Scientist: The target is an ArnR1-like winged helix-turn-helix protein from Nitrososphaerota, possibly just one domain of it: MKYRSRTDITAQILEAANGGCTKAKIMYRTFLSYVQLRHYFVLLVEKDLLEYDGATQTYKTTDKGHRFIQAYNQIGGFIAARQERRGQQYQRAFKTR

The starting binder is an antibody Fv, numbered sequentially along each chain: VH: QVQLQQSGADLVRPGASVKLSCTASGFLIIYNVMHWVKQRPEQGLEWIGRIDPGDGSTKYAPKFQDKATLTADTSSNTAYLQLSSLTSEDTAVYYCGRDALLISWGQGTTLTVSS VL: DIVMTQSQKLMSTSVGDRVSITCKASQIIDGALAWYQQKPGQSPKPLIYLADERHTGVPDRFTGSGSGTDFTLTINNVQSDDLADYFCLQLIQTPLTFGAGTKLELK

Here is the predicted structure of the unmutated complex.
Amino acid sequence: MKYRSRTDITAQILEAANGGCTKAKIMYRTFLSYVQLRHYFVLLVEKDLLEYDGATQTYKTTDKGHRFIQAYNQIGGFIAARQERRGQQYQRAFKTR
Amino acid sequence: QVQLQQSGADLVRPGASVKLSCTASGFLIIYNVMHWVKQRPEQGLEWIGRIDPGDGSTKYAPKFQDKATLTADTSSNTAYLQLSSLTSEDTAVYYCGRDALLISWGQGTTLTVSS
Amino acid sequence: DIVMTQSQKLMSTSVGDRVSITCKASQIIDGALAWYQQKPGQSPKPLIYLADERHTGVPDRFTGSGSGTDFTLTINNVQSDDLADYFCLQLIQTPLTFGAGTKLELK
């Protein structure tokens, strides 16, 4: 079971929308429902992390959105080192199930 | 209790500039995007633009790009709309609003531009 | 720019009626639509966000519906307090744009 924070979901949306992407492809790539995704679209457009073009019906990650992804990956890299130690503990723990 | 308190009504001459204020209570503007909207009785509501006080970034509707300047002072929790080179077309009520859903609106500031 | 069209400028009704106010977007906006109520001398009040989600404190006789380009605000059991101007707003592409409004008045 994989928990996703709002920050995790934001990064996944922005990665999926890199170079321009339709709503349907973003939903597929992020496993979000339409109801969930429309909330993120309004938020991310307001924060200038994402932009929408109605003529092409595509969402595209902005330069600010790419900087968000870079910051997210830097923090995740630090956390992933700690999660790797927990992942080793998790692998041993699942043997006892 | 979220409130947006706007500056009082103003009467100004054509060609002047004016700076309208919007002071927030119940939330910090540094964590919220602030919007400005113009309303004229026969022309409805027009979005002027928005400011993110957290990073100072702004976005304007094209028709207001050379008319309006949005600023914010996070220490006083106040957003500002400056209007330049005033004409009679700038006579309107101006609202500030909180975030994209405009869930909170100020009471409005009436600006009258008259010779 | 995305143009928001409210084709009915004025609607006459009676207390207890059901009325539907429409709003059409010139391009698909993926449900990023809000509805506002405004009474004379007052600032707009939020009613509905994201096409169909009611703001806190809004009576459940107000409902939003629609998707794509066609959106509707429905008021069931109209009350005298509901006589006001109603505006839609699209929230997804700058410049953000409002409909011209629909005035609801008593017959």

What does the site look like?

Colleague: All the structures and outcomes here are computational predictions, plausible but not confirmed by measurement. I'll label binder residues heavy or light; the rest are the target's. The heavy chain meets a charged patch of Glu46, Lys47, Asp48 and Lys64. The light chain covers helical Tyr34, Arg38, His39 and Val42 and reaches strand residues Tyr52 and Tyr59.

Scientist: What happens with heavy alanine 100 to leucine, light glycine 31 to alanine and light leucine 50 to phenylalanine?

Colleague: That mutant scores below the start. The larger side chains at heavy 100 and light 50 reach Val42, but the light 31 backbone loses its hydrogen bond to Tyr34, and the light 50 backbone its bond to Arg38. Heavy Arg50 also loses Val45 and Glu46. The extra bulk may disturb the polar contacts.

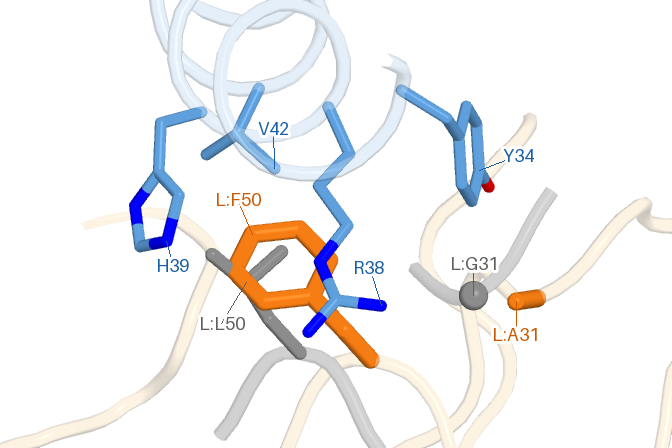
Light leucine 50 to phenylalanine and glycine 31 to alanine near Tyr34, Arg38 and Val42, with old side chains gray, new ones orange and target residues blue. In every panel, a dashed line is a polar contact in that particular model; the text counts only contacts that most of the models share.

Scientist: And light isoleucine 28 and glycine 31, both to tyrosine?

Colleague: It is a poorer predicted binder. Light Tyr28 keeps the isoleucine's contacts. Light Tyr31 lies against Tyr34 and Arg38, but the backbones of light 30 and 31 both lose their hydrogen bonds to Tyr34.

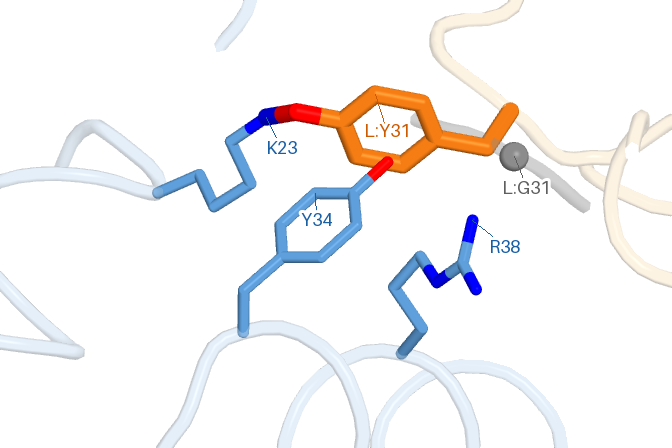
Light glycine 31 to tyrosine, with Lys23, Tyr34 and Arg38.

Scientist: What about light glycine 31 to tyrosine with light isoleucine 92 to leucine?

Colleague: The pair is expected to hurt. The same bonds to Tyr34 go, and light Leu92 keeps Tyr52 and Tyr59 but loses Phe41 and Val42. I suspect glycine at light 31 lets the loop approach Tyr34 closely.

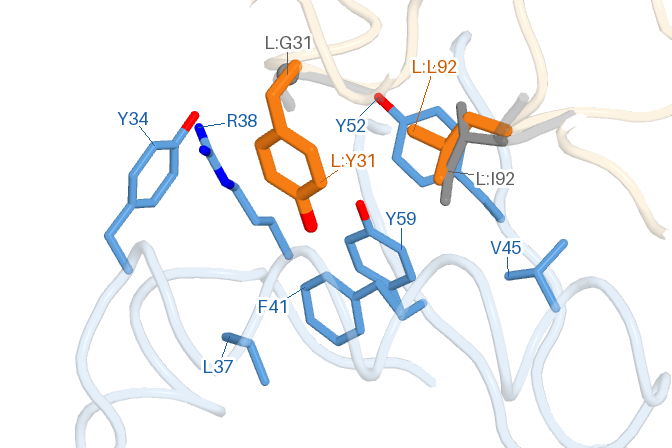
Light isoleucine 92 to leucine and glycine 31 to tyrosine, among Tyr34, Arg38, Tyr52 and Tyr59.

Scientist: Suppose light isoleucine 92 to leucine comes with light leucine 50 to glutamine.

Colleague: This scores above the start and becomes the current lead. Light Gln50, in CDR-L2, retains the leucine's contacts with Arg38 and His39, and its amide adds a hydrogen bond to the Arg38 backbone. That may outweigh light Leu92's reduced contact, though neither replacement is tested alone.

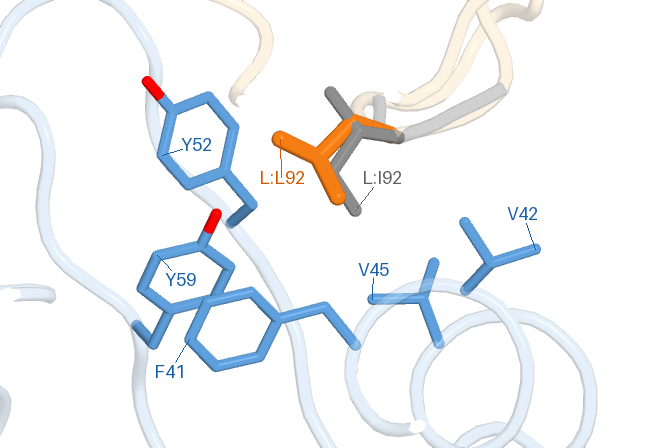
Light isoleucine 92 to leucine, with Phe41, Val42, Tyr52 and Tyr59.

Scientist: From there, how do heavy serine 57 and light leucine 92, both to aspartate, fare?

Colleague: They score far below the current lead, and the model cannot place the antibody reliably. Heavy Ser57 only grazes Lys64, whereas light Leu92 rests against Tyr52 and Tyr59. Burying a charge among those rings is probably costly.

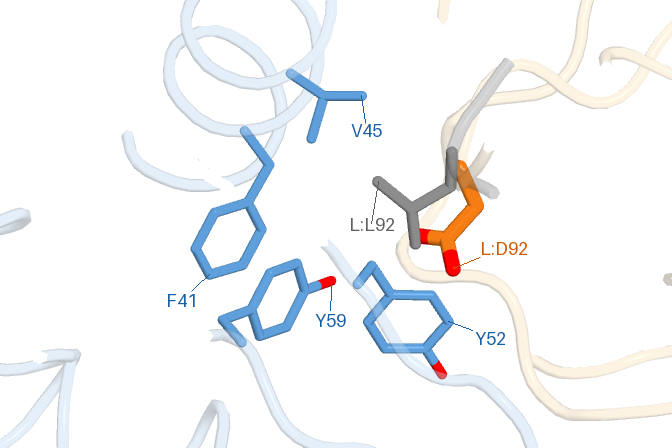
Light leucine 92 to aspartate, laid onto the earlier pose near Phe41, Tyr52 and Tyr59.

Scientist: Light aspartate 30 to glutamate and light alanine 51 to threonine?

Colleague: The mutant scores about level, so the current lead stays. The longer acid keeps the salt bridge to Lys23 and trades a hydrogen bond with Tyr59 for one with Tyr34, while light Gly31 loses its own. Light 51 makes no lasting contact either way.

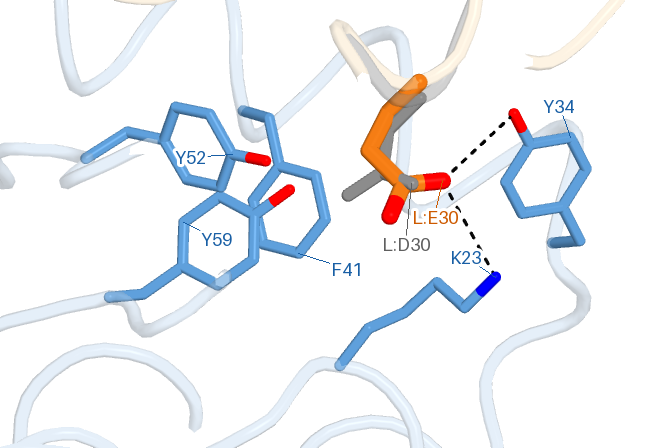
Light aspartate 30 to glutamate, with Lys23, Tyr34 and Tyr59.

Scientist: How about heavy alanine 100 to aspartate and light glutamine 93 to tyrosine?

Colleague: It is a much poorer predicted binder, with no dependable pose. The heavy Ala100 backbone bonds to Glu46, so aspartate there could bring like charges together. Tyrosine may also cost light Gln93's hydrogen bond to the Gly54 backbone.

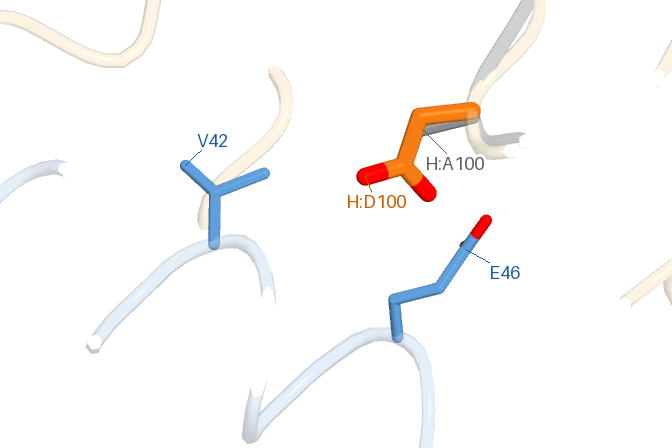
Heavy alanine 100 to aspartate, laid onto the earlier pose beside Val42 and Glu46.

Scientist: And heavy aspartate 55 to serine with light leucine 92 to isoleucine?

Colleague: That is expected to hurt badly. Light Ile92 still meets both tyrosines, but heavy 55, in CDR-H2, loses its salt bridge to Lys64. The pose shifts, heavy Val33 and His35 leave Glu46, and heavy Asp52 ends up near the like-charged Asp48. The bridge may hold this loop in register.

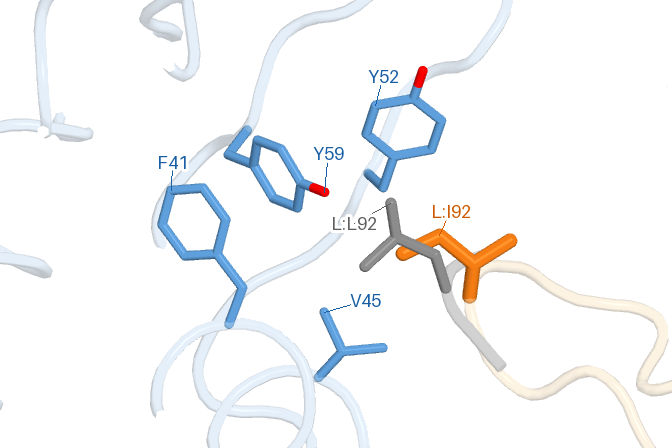
Light leucine 92 to isoleucine, with Phe41, Tyr52 and Tyr59.

Scientist: What if heavy aspartate 99 to leucine joins light aspartate 30 to glutamate and light alanine 51 to threonine?

Colleague: This is a better predicted binder, and all three replacements enter the current lead. Light Glu30 keeps the Lys23 bridge, and light Thr51 just brushes Arg38. That pair made no difference by itself, which points to heavy 99 in CDR-H3. Its aspartate sits close to Glu46, while leucine hardly makes contact, so the gain probably comes from removing repulsion.

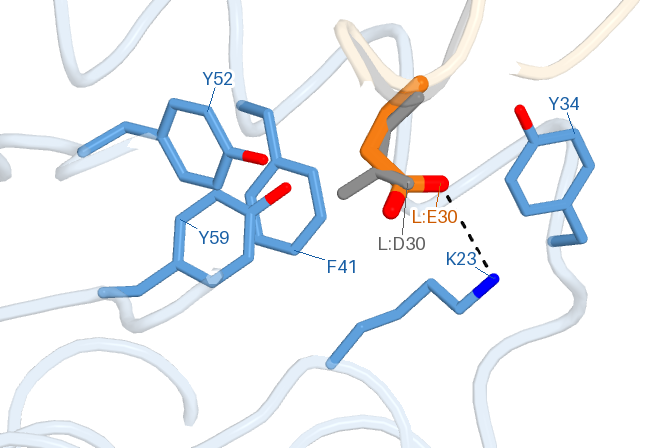
Light aspartate 30 to glutamate, beside Lys23, Tyr34 and Tyr52.

Scientist: Next, heavy aspartate 55 to asparagine and heavy lysine 59 to histidine?

Colleague: They score far below the current lead, leaving the pose uncertain. Heavy Lys59 only skims Asp48 and Glu51 in that lead. Asparagine resembles aspartate in shape but cannot form a salt bridge with Lys64, making it the likelier cause.

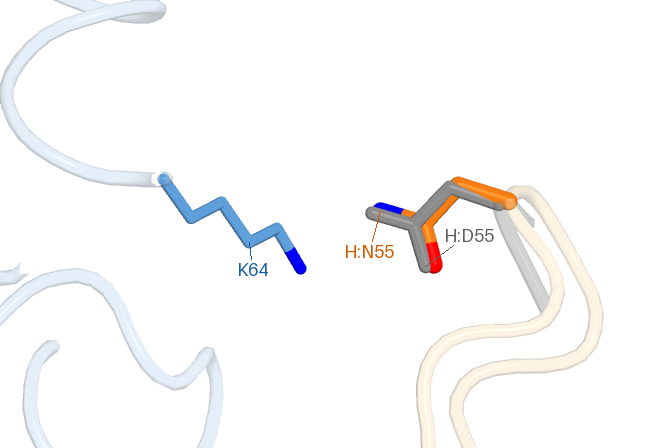
Heavy aspartate 55 to asparagine, laid onto the earlier pose beside Lys64.

Scientist: Take heavy aspartate 55 to glutamate, heavy alanine 100 to glycine and light leucine 92 to phenylalanine.

Colleague: A large drop in predicted binding follows, and no trustworthy pose emerges. Glutamate preserves the charge facing Lys64. Glycine could loosen CDR-H3 near Val42 and Glu46, or phenylalanine could crowd Tyr52 and Tyr59, but I can't separate these effects.

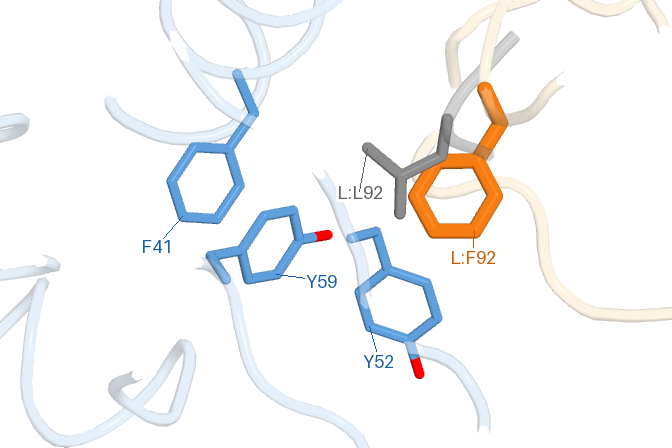
Light leucine 92 to phenylalanine, with Phe41, Tyr52 and Tyr59.

Scientist: And heavy aspartate 55 to glutamate with light leucine 92 to isoleucine?

Colleague: It scores about the same, and the current lead is retained. Heavy Glu55 keeps the Lys64 bridge, while light Ile92 trades Tyr59 for Phe41. Since both are tolerated together, the serine and asparagine mutants probably suffer from lacking a charge at heavy 55.

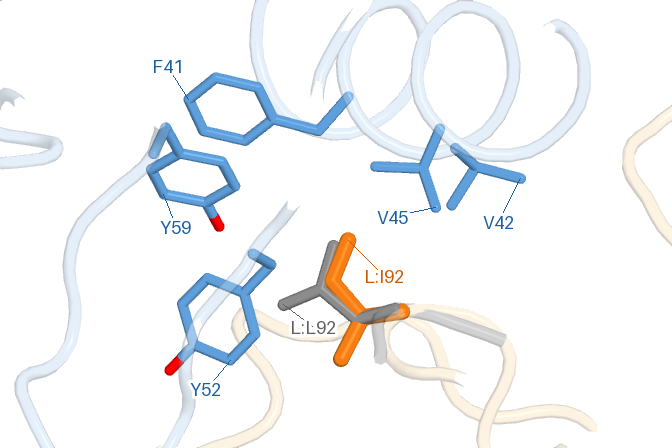
Light leucine 92 to isoleucine, near Phe41, Val42, Tyr52 and Tyr59.

Scientist: What of heavy aspartate 52 to lysine and light leucine 92 to phenylalanine?

Colleague: The mutant is a far poorer predicted binder, with no reliable placement. Heavy Asp52 bridges Lys47 and Lys64, which would likely repel a lysine. Phenylalanine at light 92 also appears in an earlier large drop, so either replacement could be responsible.

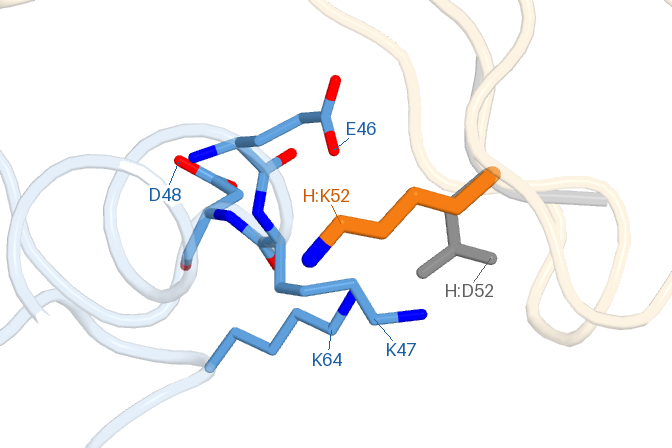
Heavy aspartate 52 to lysine, laid onto the earlier pose near Lys47 and Lys64.

Scientist: Heavy valine 33 to histidine, together with heavy leucine 101 to phenylalanine?

Colleague: These are expected to hurt considerably. Heavy His33 keeps the valine's contact with Glu46, bonds to its backbone and reaches Lys47, but heavy Asp52 loses its Lys47 bridge. Heavy 101 moves from Val42 to Leu43. The rings may fit poorly, though the contacts don't explain so large a drop.

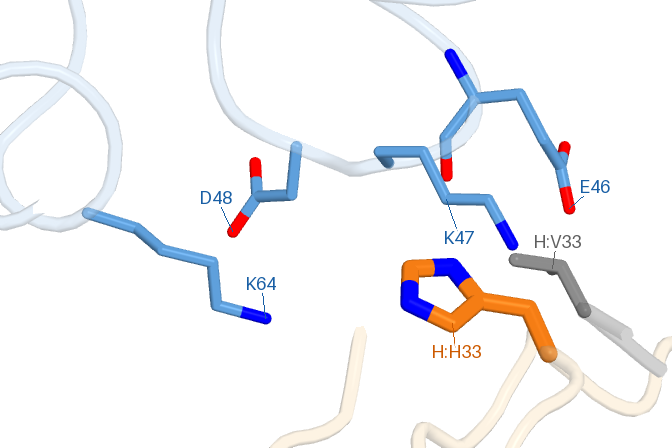
Heavy valine 33 to histidine, with Glu46, Lys47 and Asp48.

Scientist: How about heavy valine 33 to alanine and heavy arginine 50 to isoleucine?

Colleague: That scores below the current lead. Both still touch Glu46, but isoleucine cannot supply the arginine's hydrogen bonds to the Val45 and Glu46 backbone, a plausible reason for the loss.

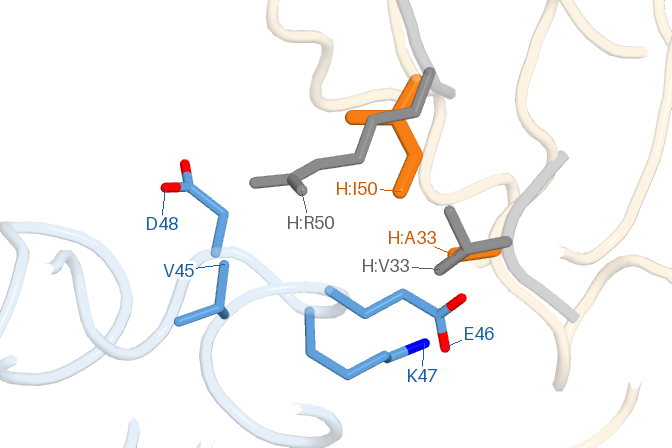
Heavy arginine 50 to isoleucine and valine 33 to alanine, beside Val45 and Glu46.

Scientist: And heavy aspartate 55 to threonine with heavy serine 57 to asparagine?

Colleague: Again we have a much poorer predicted binder. Heavy Thr55 touches Lys64 without a salt bridge, and heavy Asn57 merely grazes Asp48. Heavy Asp52 loses Lys47 and approaches Asp48, echoing the serine mutant at heavy 55.

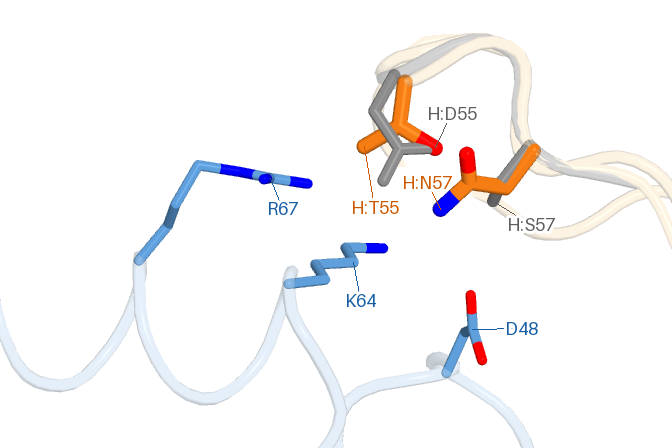
Heavy aspartate 55 to threonine and serine 57 to asparagine, with the old binder laid onto the new pose near Asp48, Lys64 and Arg67.

Scientist: What about heavy aspartate 52 to leucine and heavy serine 57 to threonine?

Colleague: Predicted binding is essentially unchanged, and the current lead stands. Heavy Leu52 gives up both salt bridges but lies against Lys47, while heavy Thr57 gains contact with Asp48. Nonpolar contact with the lysine's long side chain may compensate, so an acid at heavy 52 seems dispensable here.

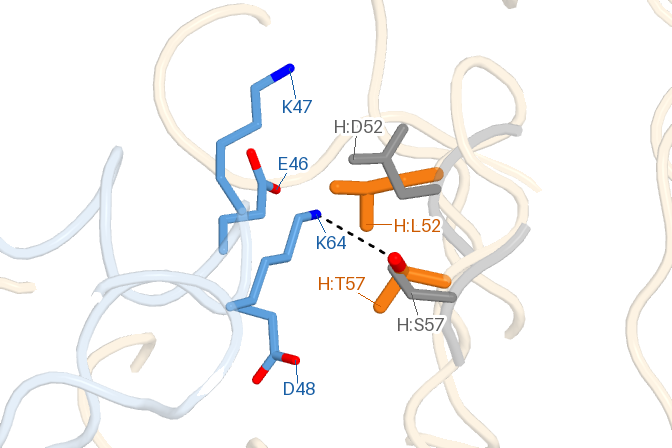
Heavy aspartate 52 to leucine and serine 57 to threonine, with Lys47, Asp48 and Lys64.

Scientist: And light isoleucine 29 to phenylalanine with light leucine 92 to isoleucine?

Colleague: This scores above the current lead and replaces it. Light Ile29, in CDR-L1, has no lasting target contact, whereas phenylalanine reaches Tyr52. Light Ile92 keeps both tyrosines, although heavy Asp52 loses its Lys64 bridge. The new aromatic contact is the likelier benefit, but it isn't tested alone.

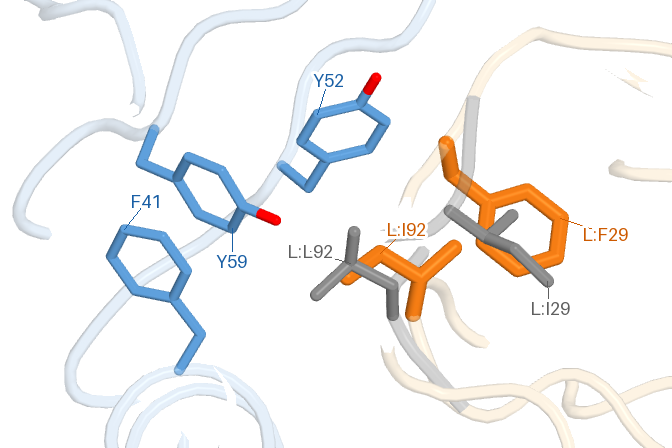
Light leucine 92 to isoleucine and isoleucine 29 to phenylalanine, with Phe41, Tyr52 and Tyr59.

Scientist: Which design is best overall?

Colleague: That last mutant, a far better predicted binder than the start, with a confidently modelled interface. It carries heavy Leu99 and light Phe29, Glu30, Gln50 and Thr51, with light 92 back to isoleucine: VH: QVQLQQSGADLVRPGASVKLSCTASGFLIIYNVMHWVKQRPEQGLEWIGRIDPGDGSTKYAPKFQDKATLTADTSSNTAYLQLSSLTSEDTAVYYCGRLALLISWGQGTTLTVSS VL: DIVMTQSQKLMSTSVGDRVSITCKASQIFEGALAWYQQKPGQSPKPLIYQTDERHTGVPDRFTGSGSGTDFTLTINNVQSDDLADYFCLQLIQTPLTFGAGTKLELK

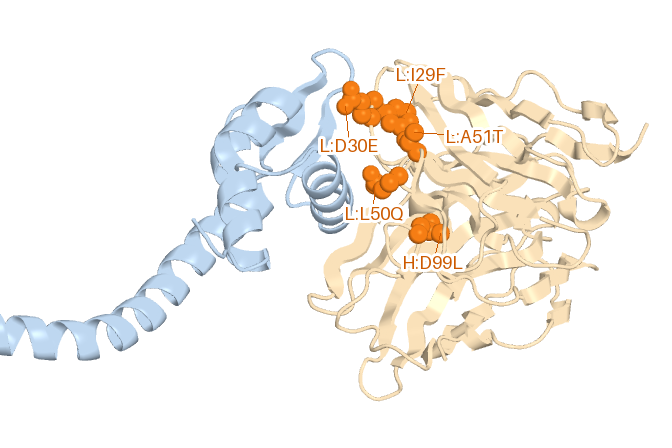
The final complex, with the target pale blue, the binder pale orange and side chains that differ from the start as orange spheres.

Scientist: So what does this target want from a binder?

Colleague: On the heavy chain, the predictions favor an acid at 55 facing Lys64, arginine at 50 bonding to the target's backbone, and an uncharged residue at 99 near Glu46. On the light chain, they favor an acid at 30 for Lys23, glycine at 31 beside Tyr34, glutamine at 50 by Arg38, and phenylalanine at 29 with isoleucine or leucine at 92 against Tyr52.

They disfavor mutants with a neutral residue at heavy 55, an acid at heavy 100, lysine at heavy 52, added rings at heavy 33 and 101, or aspartate or phenylalanine at light 92. These replacements all come in combinations, so the advice the predictions support best is to keep the charge facing Lys64 and remove the acid beside Glu46.